# Pairing a minibinder with a strand of an SbsA Ig-like domain

An exposed β-strand poses a twofold chemical problem. Its backbone offers hydrogen bonds only to a partner in the proper register, while the surrounding side chains, hydrophobic, polar or charged, each need suitable company once water is displaced. Here the strand belongs to an SbsA Ig-like domain-containing protein from a Chloroflexota bacterium, and the partner is an 80-residue minibinder. All structures and outcomes described here are computed, and none comes from measurement.

Target sequence: MLLGHGPTVLSFDVVPTAPGYQVRVKFDADLRPETVTTDTIKVRDSDGKLVISQIAFDPDNHTATLTLTLRPGSTYQLVVTTGVTDVNGVTMADEYHASLVISG

Starting design: MPKYSLEFDSKNRTFRVYTEDGDLFFEATFKSLKIKREGDDLNITFFGFKKGAPPKSIFLLKEEAKKFLKGLEKFLEENQ

Modelled complex:
Amino acid sequence: MLLGHGPTVLSFDVVPTAPGYQVRVKFDADLRPETVTTDTIKVRDSDGKLVISQIAFDPDNHTATLTLTLRPGSTYQLVVTTGVTDVNGVTMADEYHASLVISG
Amino acid sequence: MPKYSLEFDSKNRTFRVYTEDGDLFFEATFKSLKIKREGDDLNITFFGFKKGAPPKSIFLLKEEAKKFLKGLEKFLEENQ
Repeated sequence: MLLGHGPTVLSFDVVPTAPGYQVRVKFDADLRPETVTTDTIKVRDSDGKLVISQIAFDPDNHTATLTLTLRPGSTYQLVVTTGVTDVNGVTMADEYHASLVISG
Repeated sequence: MPKYSLEFDSKNRTFRVYTEDGDLFFEATFKSLKIKREGDDLNITFFGFKKGAPPKSIFLLKEEAKKFLKGLEKFLEENQ
């Protein structure tokens, strides 16, 4: 049986922008665009509170771009949940967690 | 403490969010919405008119979420 193991996060980067920061998350597979949202990709501050954010998805490059207002010199947690789903209906096997260290 | 301002443009069926400094933070033209509550906060997905285009989404904290709901009510009254 050839069941896929679902999409995985290949990489991310953090880029300063006006009016804030972009966090660009790249995946290894074609995703169902409706599963790439602020409900499935979240950023939390050091107190565990969700940060106001918005997401745009580029399906051709498998890249979700988060736009957020982040404080320089602070650390946040990026969480990509198992709700993110590839075009075959297979979800991520595990949540992806990463620290976002914002330079001061 | 930063306060975002929200705008529903009824003529263009467009929702916008601006930062306190007046910069455009979010803009989405929409045919329909999916709203999911997270405590007092909201996750909102905007589905546009162009078939196949990825939806756009925004997460709003409590105070902006309240503004969104009030604005949406007014938008719906104006459009039906």

In the starting model, binder Ser57 and Phe59, on the fifth strand, form backbone hydrogen bonds with target Ile55 and Ser53. Binder Phe25 lies across target Ile52, Ser53, Gln54, Thr67 and Leu68, while other binder residues meet the target loop containing Thr37, Thr38 and Asp39. Each variant is made from, and compared with, the best design so far, called the working design.

## Around the target's Thr37–Asp39 loop

The first variant, K36E, reverses the charge of binder Lys36, which rests against target Asp39 in a salt bridge. The substitution is predicted to weaken binding and is set aside. The glutamate still touches Asp39, so the likely cause is the exchange of an attraction for repulsion between two carboxylates.

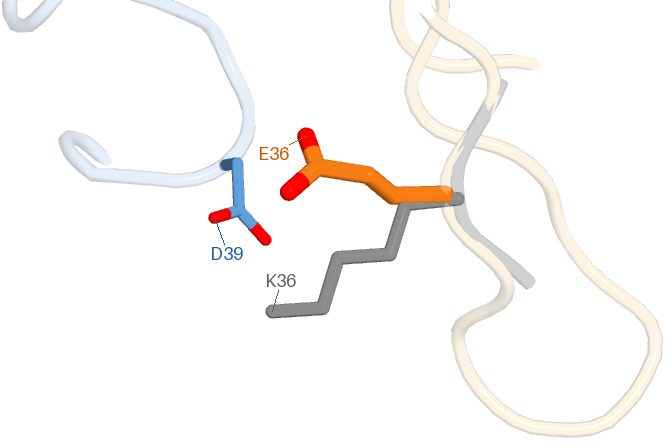
K36E beside target Asp39, with the old side chain in gray, the new one in orange and the target in blue. Throughout, dashed lines are the polar contacts of just the one model drawn; the discussion ignores those that don't recur across predictions.

Y4V, T45D and I58Q come together. Binder Tyr4 touches target Ile52 and hydrogen-bonds to Thr69, binder Thr45 grazes target Thr37, and binder Ile58 contacts target Gln54 while its backbone bonds to Thr38. Predicted affinity is far lower, and the starting design stays. No reliable bound arrangement emerges, so blame cannot be divided among the three.

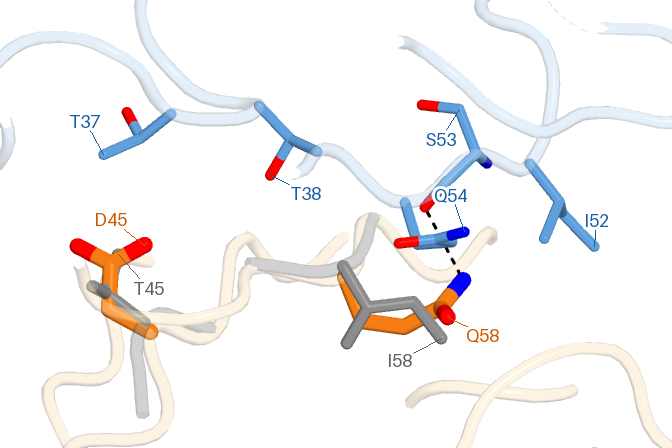
I58Q and T45D with target Thr37, Thr38, Ile52, Ser53 and Gln54.

T45I alone changes binder Thr45, with its marginal contact to target Thr37. The modelled interface improves, and Ile45 enters the working design. The isoleucine packs against Thr37, probably because it keeps the β-branching that suits a strand while extending more nonpolar surface toward the target.

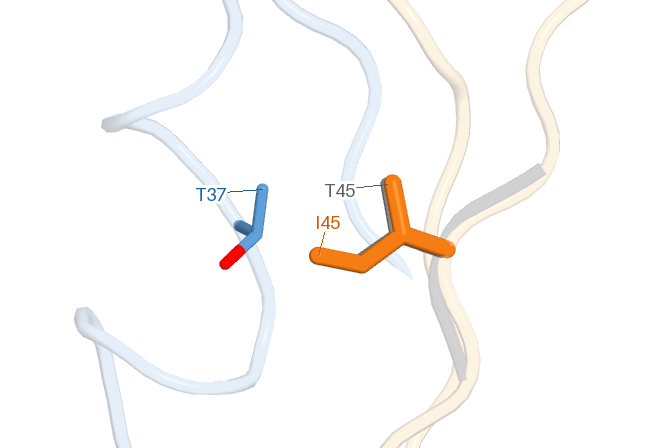
T45I next to target Thr37.

P55N and L61Q alter the loops flanking the binder's fifth strand, where Pro55 meets target Pro33 and Glu34, and Leu61 meets target Ile52. The pair is expected to reduce affinity and is not retained. The asparagine touches target Pro33 and Phe57, and the glutamine bonds to the backbone of target Leu50, but binder Pro54 loses target Pro33, Phe57 and Pro59. The new contacts may not repay the lost nonpolar packing.

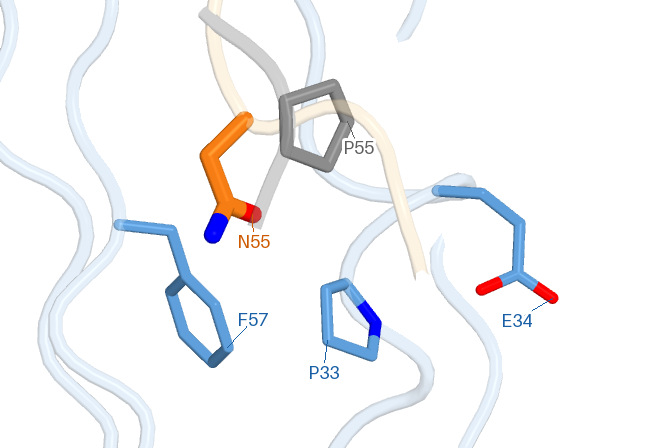
P55N with target Pro33, Glu34 and Phe57.

## The paired strands and their flanks

I45F and S57L enlarge two binder residues that touch target Thr37. Ser57 also contacts target Thr38, bonds to its backbone, and pairs with target Ile55. This variant is expected to be a much weaker binder and is dropped. Its placement on the target is uncertain; crowding against the threonines is a plausible cause, though either substitution could be responsible.

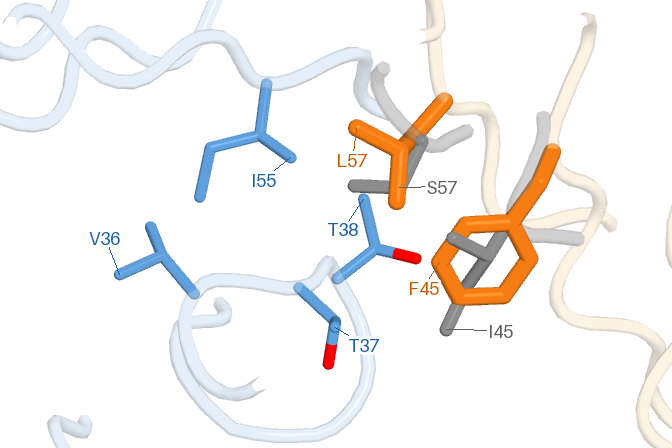
S57L and I45F with target Val36, Thr37, Thr38 and Ile55.

The next variant combines F25T, N43H and P54L. Binder Phe25 covers the patch around target Gln54 and Leu68, binder Asn43 hydrogen-bonds to target Thr38 and the Asp39 backbone, and binder Pro54 touches target Pro33, Phe57 and Pro59. The modelled interface deteriorates sharply, and none is kept. No dependable complex is available to inspect, but losing the broad aromatic contact may contribute.

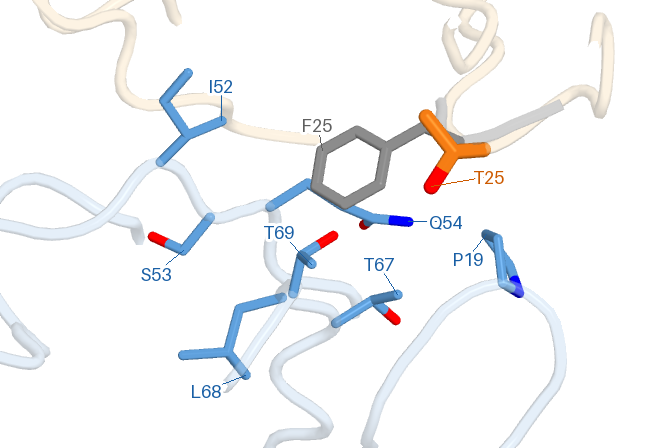
F25T, superimposed on the working design's pose, with target Pro19, Ile52 to Gln54 and Thr67 to Thr69.

F25L and S57Y put leucine in place of that same binder ring and tyrosine in place of the serine beside target Thr37 and Thr38. Together they are predicted to weaken binding greatly, leaving the working design unchanged. The binder finds no convincing position. Leucine may cover the patch poorly, tyrosine may be too large for the serine's space, or both.

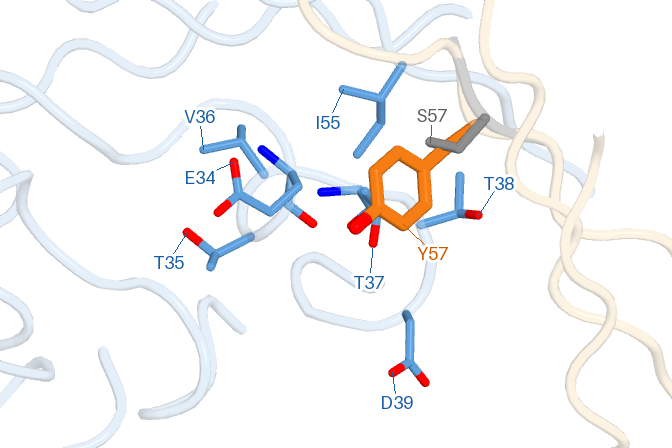
S57Y, laid onto the working design's pose, with target Glu34 to Asp39 and Ile55.

D23L and N43D remove one carboxylate and introduce another. Binder Asp23 lies against target Pro19, and binder Asn43 bonds to target Thr38 and Asp39. Predicted affinity is higher, and both substitutions are carried forward. Leu23 offers Pro19 a nonpolar partner, while Asp43 preserves the hydrogen bonds and adds a salt bridge to target Lys42. Either gain may explain the result, which comes despite the nearby negative charge of target Asp39 and a lost contact between binder Pro54 and target Phe57.

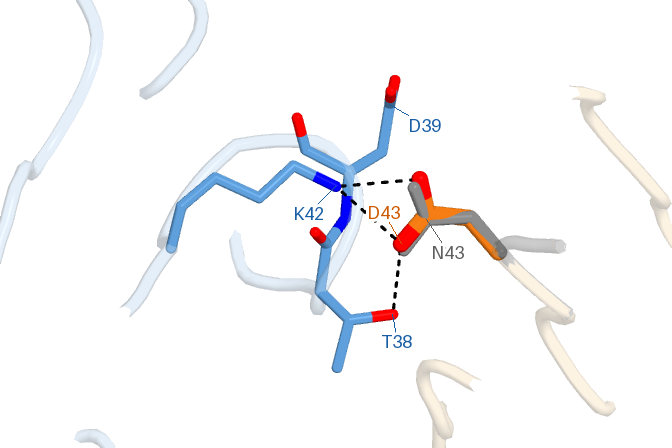
N43D with target Thr38, Asp39 and Lys42.

F26Y, S57W and E64L change binder Phe26, which touches target Gln54, binder Ser57 beside the target's threonine pair, and the binder's helical Glu64, which touches target Ile52. The combination is expected to reduce affinity severely and is discarded. The model gives no trustworthy contacts, although the result again fits a shortage of room at binder position 57.

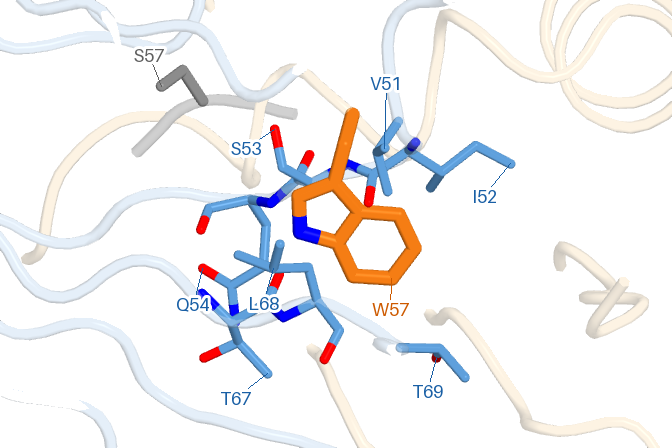
S57W, superimposed on the working design's pose, with target Val51 to Gln54 and Thr67 to Thr69.

## Proline contacts at the rim

T19V, A28V and K56Q affect lightly engaged strand positions. Binder Thr19 only brushes target Pro19, binder Ala28 has no persistent target contact, and binder Lys56 scarcely reaches target Ile55. The set is predicted to strengthen binding, and all three join the working design. Val19 now packs against target Pro19 and Thr69, and binder Phe25 also gains contact with Pro19, whereas Val28 and Gln56 remain as detached as their predecessors. A fuller hydrophobic cluster is the likeliest explanation, but T19V is not tested alone.

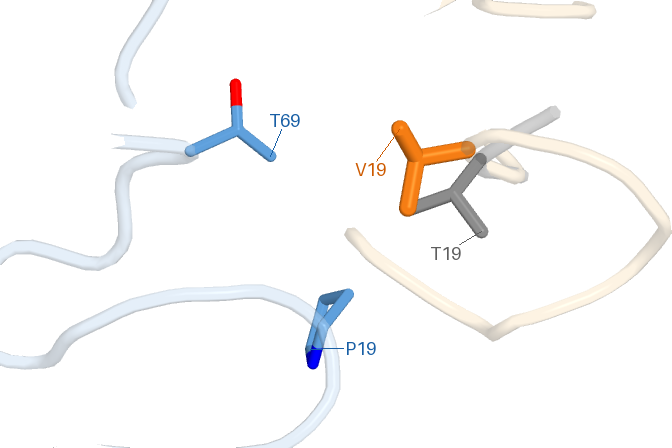
T19V with target Pro19 and Thr69.

P2E and P55E replace two binder loop prolines, Pro2 against target Thr69 and Pro55 against target Pro33 and Glu34. Predicted affinity is much lower, so both prolines stay. With no well-defined complex, the reasons are conjectural: the loops may become more flexible, and a glutamate at position 55 could be repelled by target Glu34.

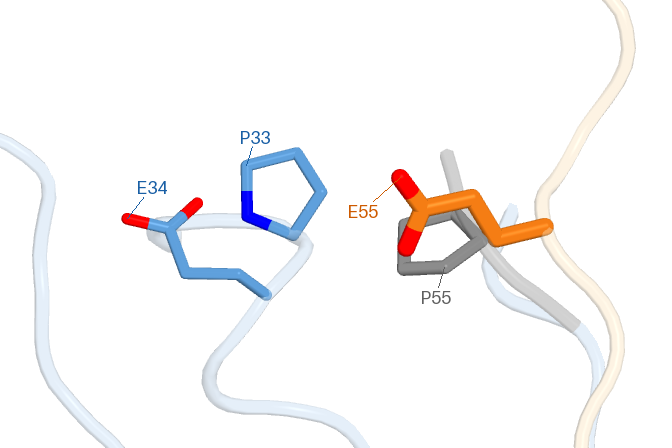
P55E near target Pro33 and Glu34.

## Target Lys42 and the Leu50–Ile52 stretch

E38D shortens binder Glu38, which forms a salt bridge with target Lys42 but also lies near target Asp39. Predicted affinity is essentially unchanged, and the working design keeps glutamate. The aspartate makes neither interaction and only grazes target Leu50, suggesting that the lost attraction and the relieved repulsion roughly cancel.

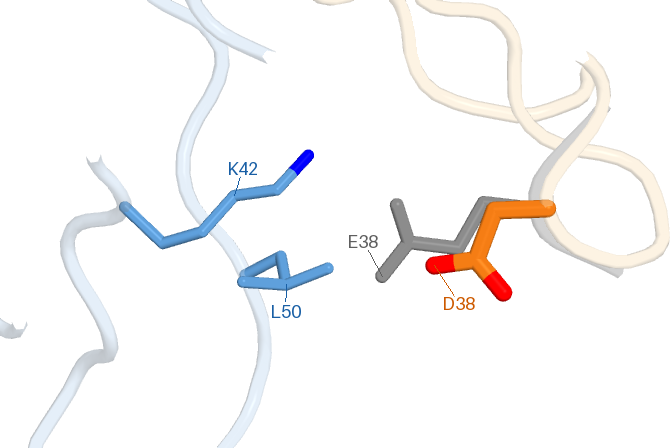
E38D with target Lys42 and Leu50.

E38A removes that binder carboxylate altogether, and is paired with F59H, at a binder phenylalanine resting on target Thr38, Leu50 and Val51. The modelled interface deteriorates markedly, and neither is adopted. Ala38 makes no lasting contact, and His59 keeps the backbone pairing but loses target Val51. Binder Asp43 also loses its bond to the target Asp39 backbone. Since E38D gives up the salt bridge without evident cost, the smaller, more polar ring is the stronger suspect.

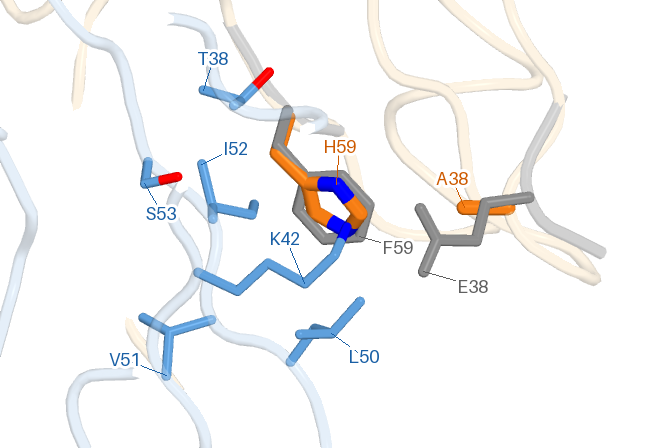
F59H and E38A with target Thr38, Lys42 and Leu50 to Ser53.

L61Y places an aromatic ring at binder Leu61, which in the working design touches target Leu50 and Ile52. The variant is expected to be a far weaker binder, and leucine is retained. Tyrosine actually adds packing with target Lys49 and hydrogen bonds to the Leu50 and Ile52 backbones. However, binder Phe25 loses target Pro19, and binder Glu64 loses target Ile52. Accommodating the ring may shift the binder, but the local contacts do not explain so large a penalty.

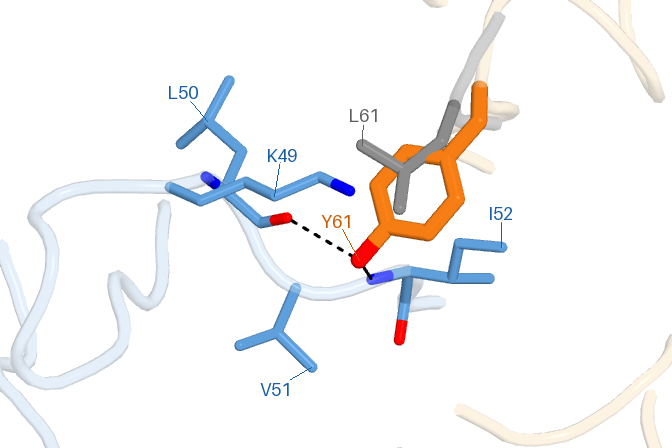
L61Y with target Lys49, Leu50, Val51 and Ile52.

I58Y and F59L alter neighbours on the binder's pairing strand, Ile58 at target Gln54 and Thr38, and Phe59 at target Thr38, Leu50 and Val51. They are predicted to weaken binding substantially and are rejected. Tyr58 touches target Ile52 in place of its former partners, and Leu59, like histidine before it, misses target Val51. The contacts of binder Phe25 with target Pro19 and binder Glu64 with target Ile52 also disappear, suggesting a disturbance that spreads beyond the strand.

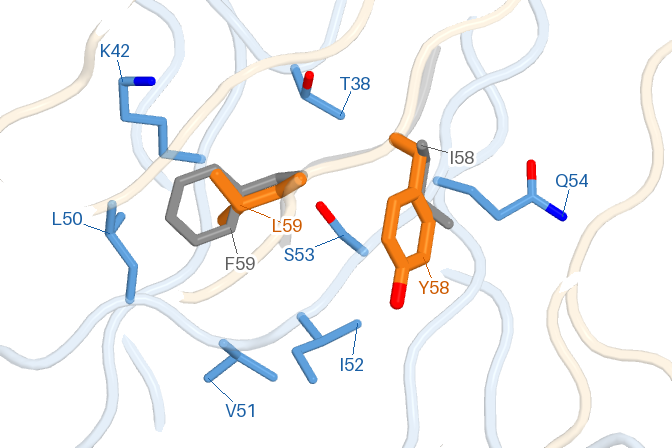
F59L and I58Y with target Thr38, Lys42 and Leu50 to Gln54.

## Around target Thr38, Gln54 and Thr69

V19E, F26Y and D43L span the interface. Binder Val19 touches target Pro19 and Thr69, binder Phe26 touches target Gln54, and binder Asp43 makes polar contacts with target Thr38, Asp39 and Lys42. Predicted affinity falls steeply, and the working design stands. No credible binding mode is found. Placing a charge in a nonpolar cluster and a hydrocarbon in a polar network could each be costly.

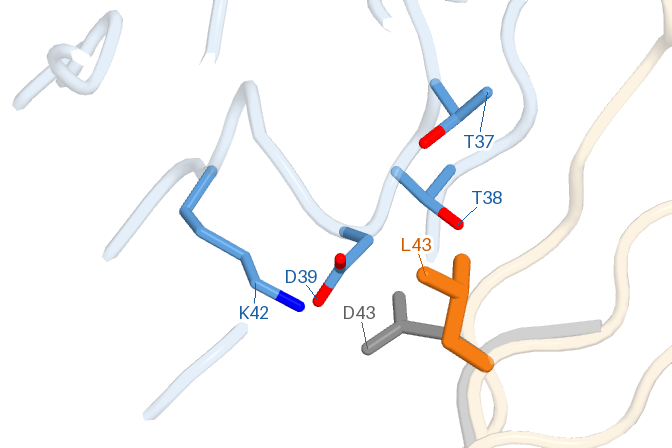
D43L, laid onto the working design's pose, with target Thr37, Thr38, Asp39 and Lys42.

F26M, S57Q and I58Q introduce flexible side chains where binder Phe26 and Ile58 meet target Gln54 and binder Ser57 meets target Thr37 and Thr38. This set is expected to reduce affinity greatly and is not carried forward. The bound geometry is unresolved, but excess length at position 57 and loss of β-branching at position 58 might both unsettle the strand pairing.

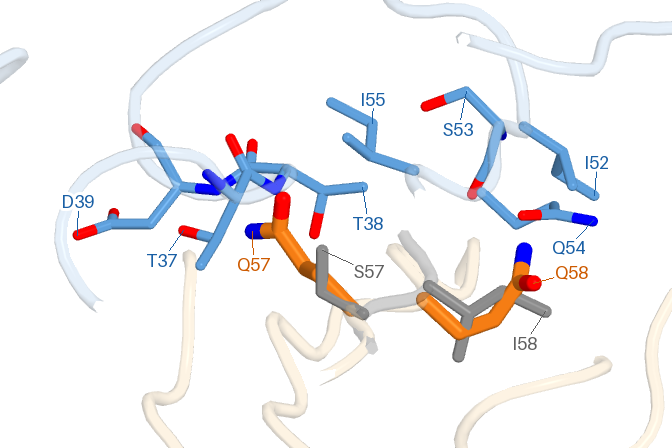
S57Q and I58Q, superimposed on the working design's pose, with target Thr37 to Asp39 and Ile52 to Ile55.

Y4V is now made alone, at the binder tyrosine that touches target Ile52 and hydrogen-bonds to target Thr69. The modelled interface deteriorates severely, so Tyr4 remains. Valine still reaches Ile52, but the hydrogen bond is gone, as is the contact between binder Glu64 and Ile52. Tyrosine's length and hydroxyl group probably supply what a short hydrophobic side chain cannot.

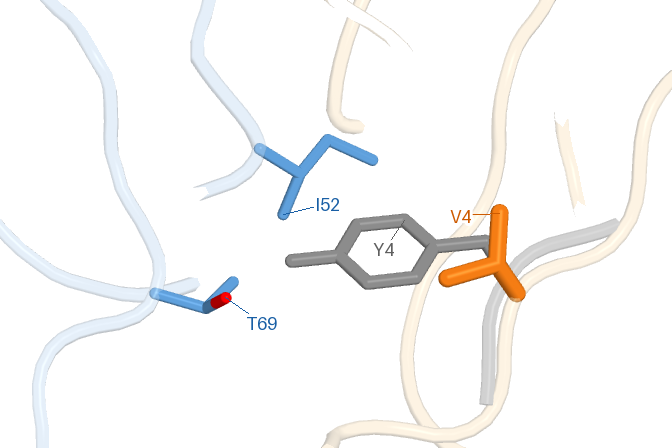
Y4V with target Ile52 and Thr69.

P2L and I58Q change binder Pro2, against target Thr69, and binder Ile58, against target Gln54. The result is expected to be a much weaker binder, and neither substitution is kept. Like the other variants containing I58Q, it cannot be placed reliably on the target. That pattern casts suspicion on the glutamine, although it never appears alone.

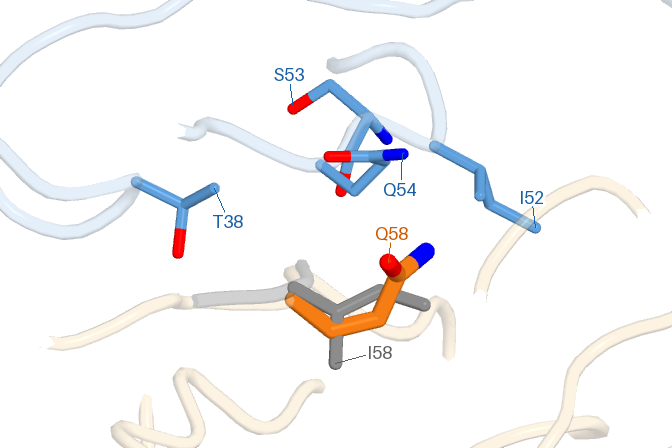
I58Q, laid onto the working design's pose, with target Thr38, Ile52, Ser53 and Gln54.

## The interface as a whole

The best design overall carries T19V, D23L, A28V, N43D, T45I and K56Q. Its predicted affinity is far higher than that of the starting design, and its interface is modelled with confidence.

Final design: MPKYSLEFDSKNRTFRVYVEDGLLFFEVTFKSLKIKREGDDLDIIFFGFKKGAPPQSIFLLKEEAKKFLKGLEKFLEENQ

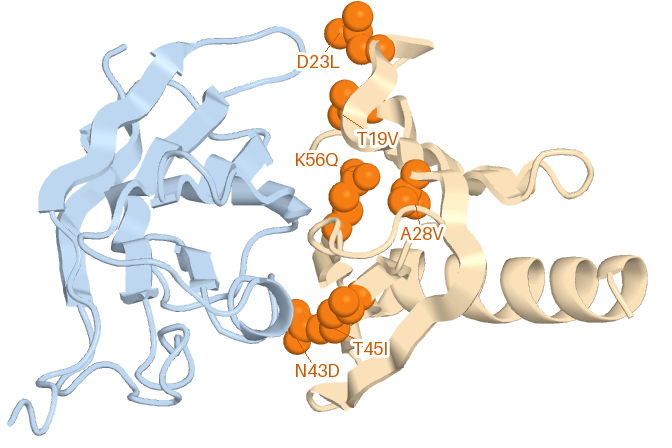
The final complex, with the target in pale blue, the binder in pale orange and side chains that differ from the start as orange spheres.

The predictions favor a binder that pairs a strand with target Ser53 and Ile55, presenting a small serine at position 57, a β-branched isoleucine at 58 and a phenylalanine at 59 that reaches target Val51. Binder Phe25 supplies broad aromatic cover alongside, and prolines at binder positions 2, 54 and 55 line the rim. These preferences are inferred from combined substitutions. Single substitutions directly support binder Tyr4 for its bond to target Thr69, Lys36 opposite target Asp39, Ile45 against target Thr37, and Leu61 against target Leu50 and Ile52.

The models also favor, again in combination, aliphatic side chains at binder positions 19 and 23 around target Pro19, and an aspartate at 43 that can engage target Thr38 and Lys42. Binder position 38 accepts either acidic residue. The changes to avoid, on these predictions, are a negative charge at binder position 36, a short side chain at 4, tyrosine at 61 despite its added contacts, and probably bulk at 57 or polar replacements at 25, 58 and 59.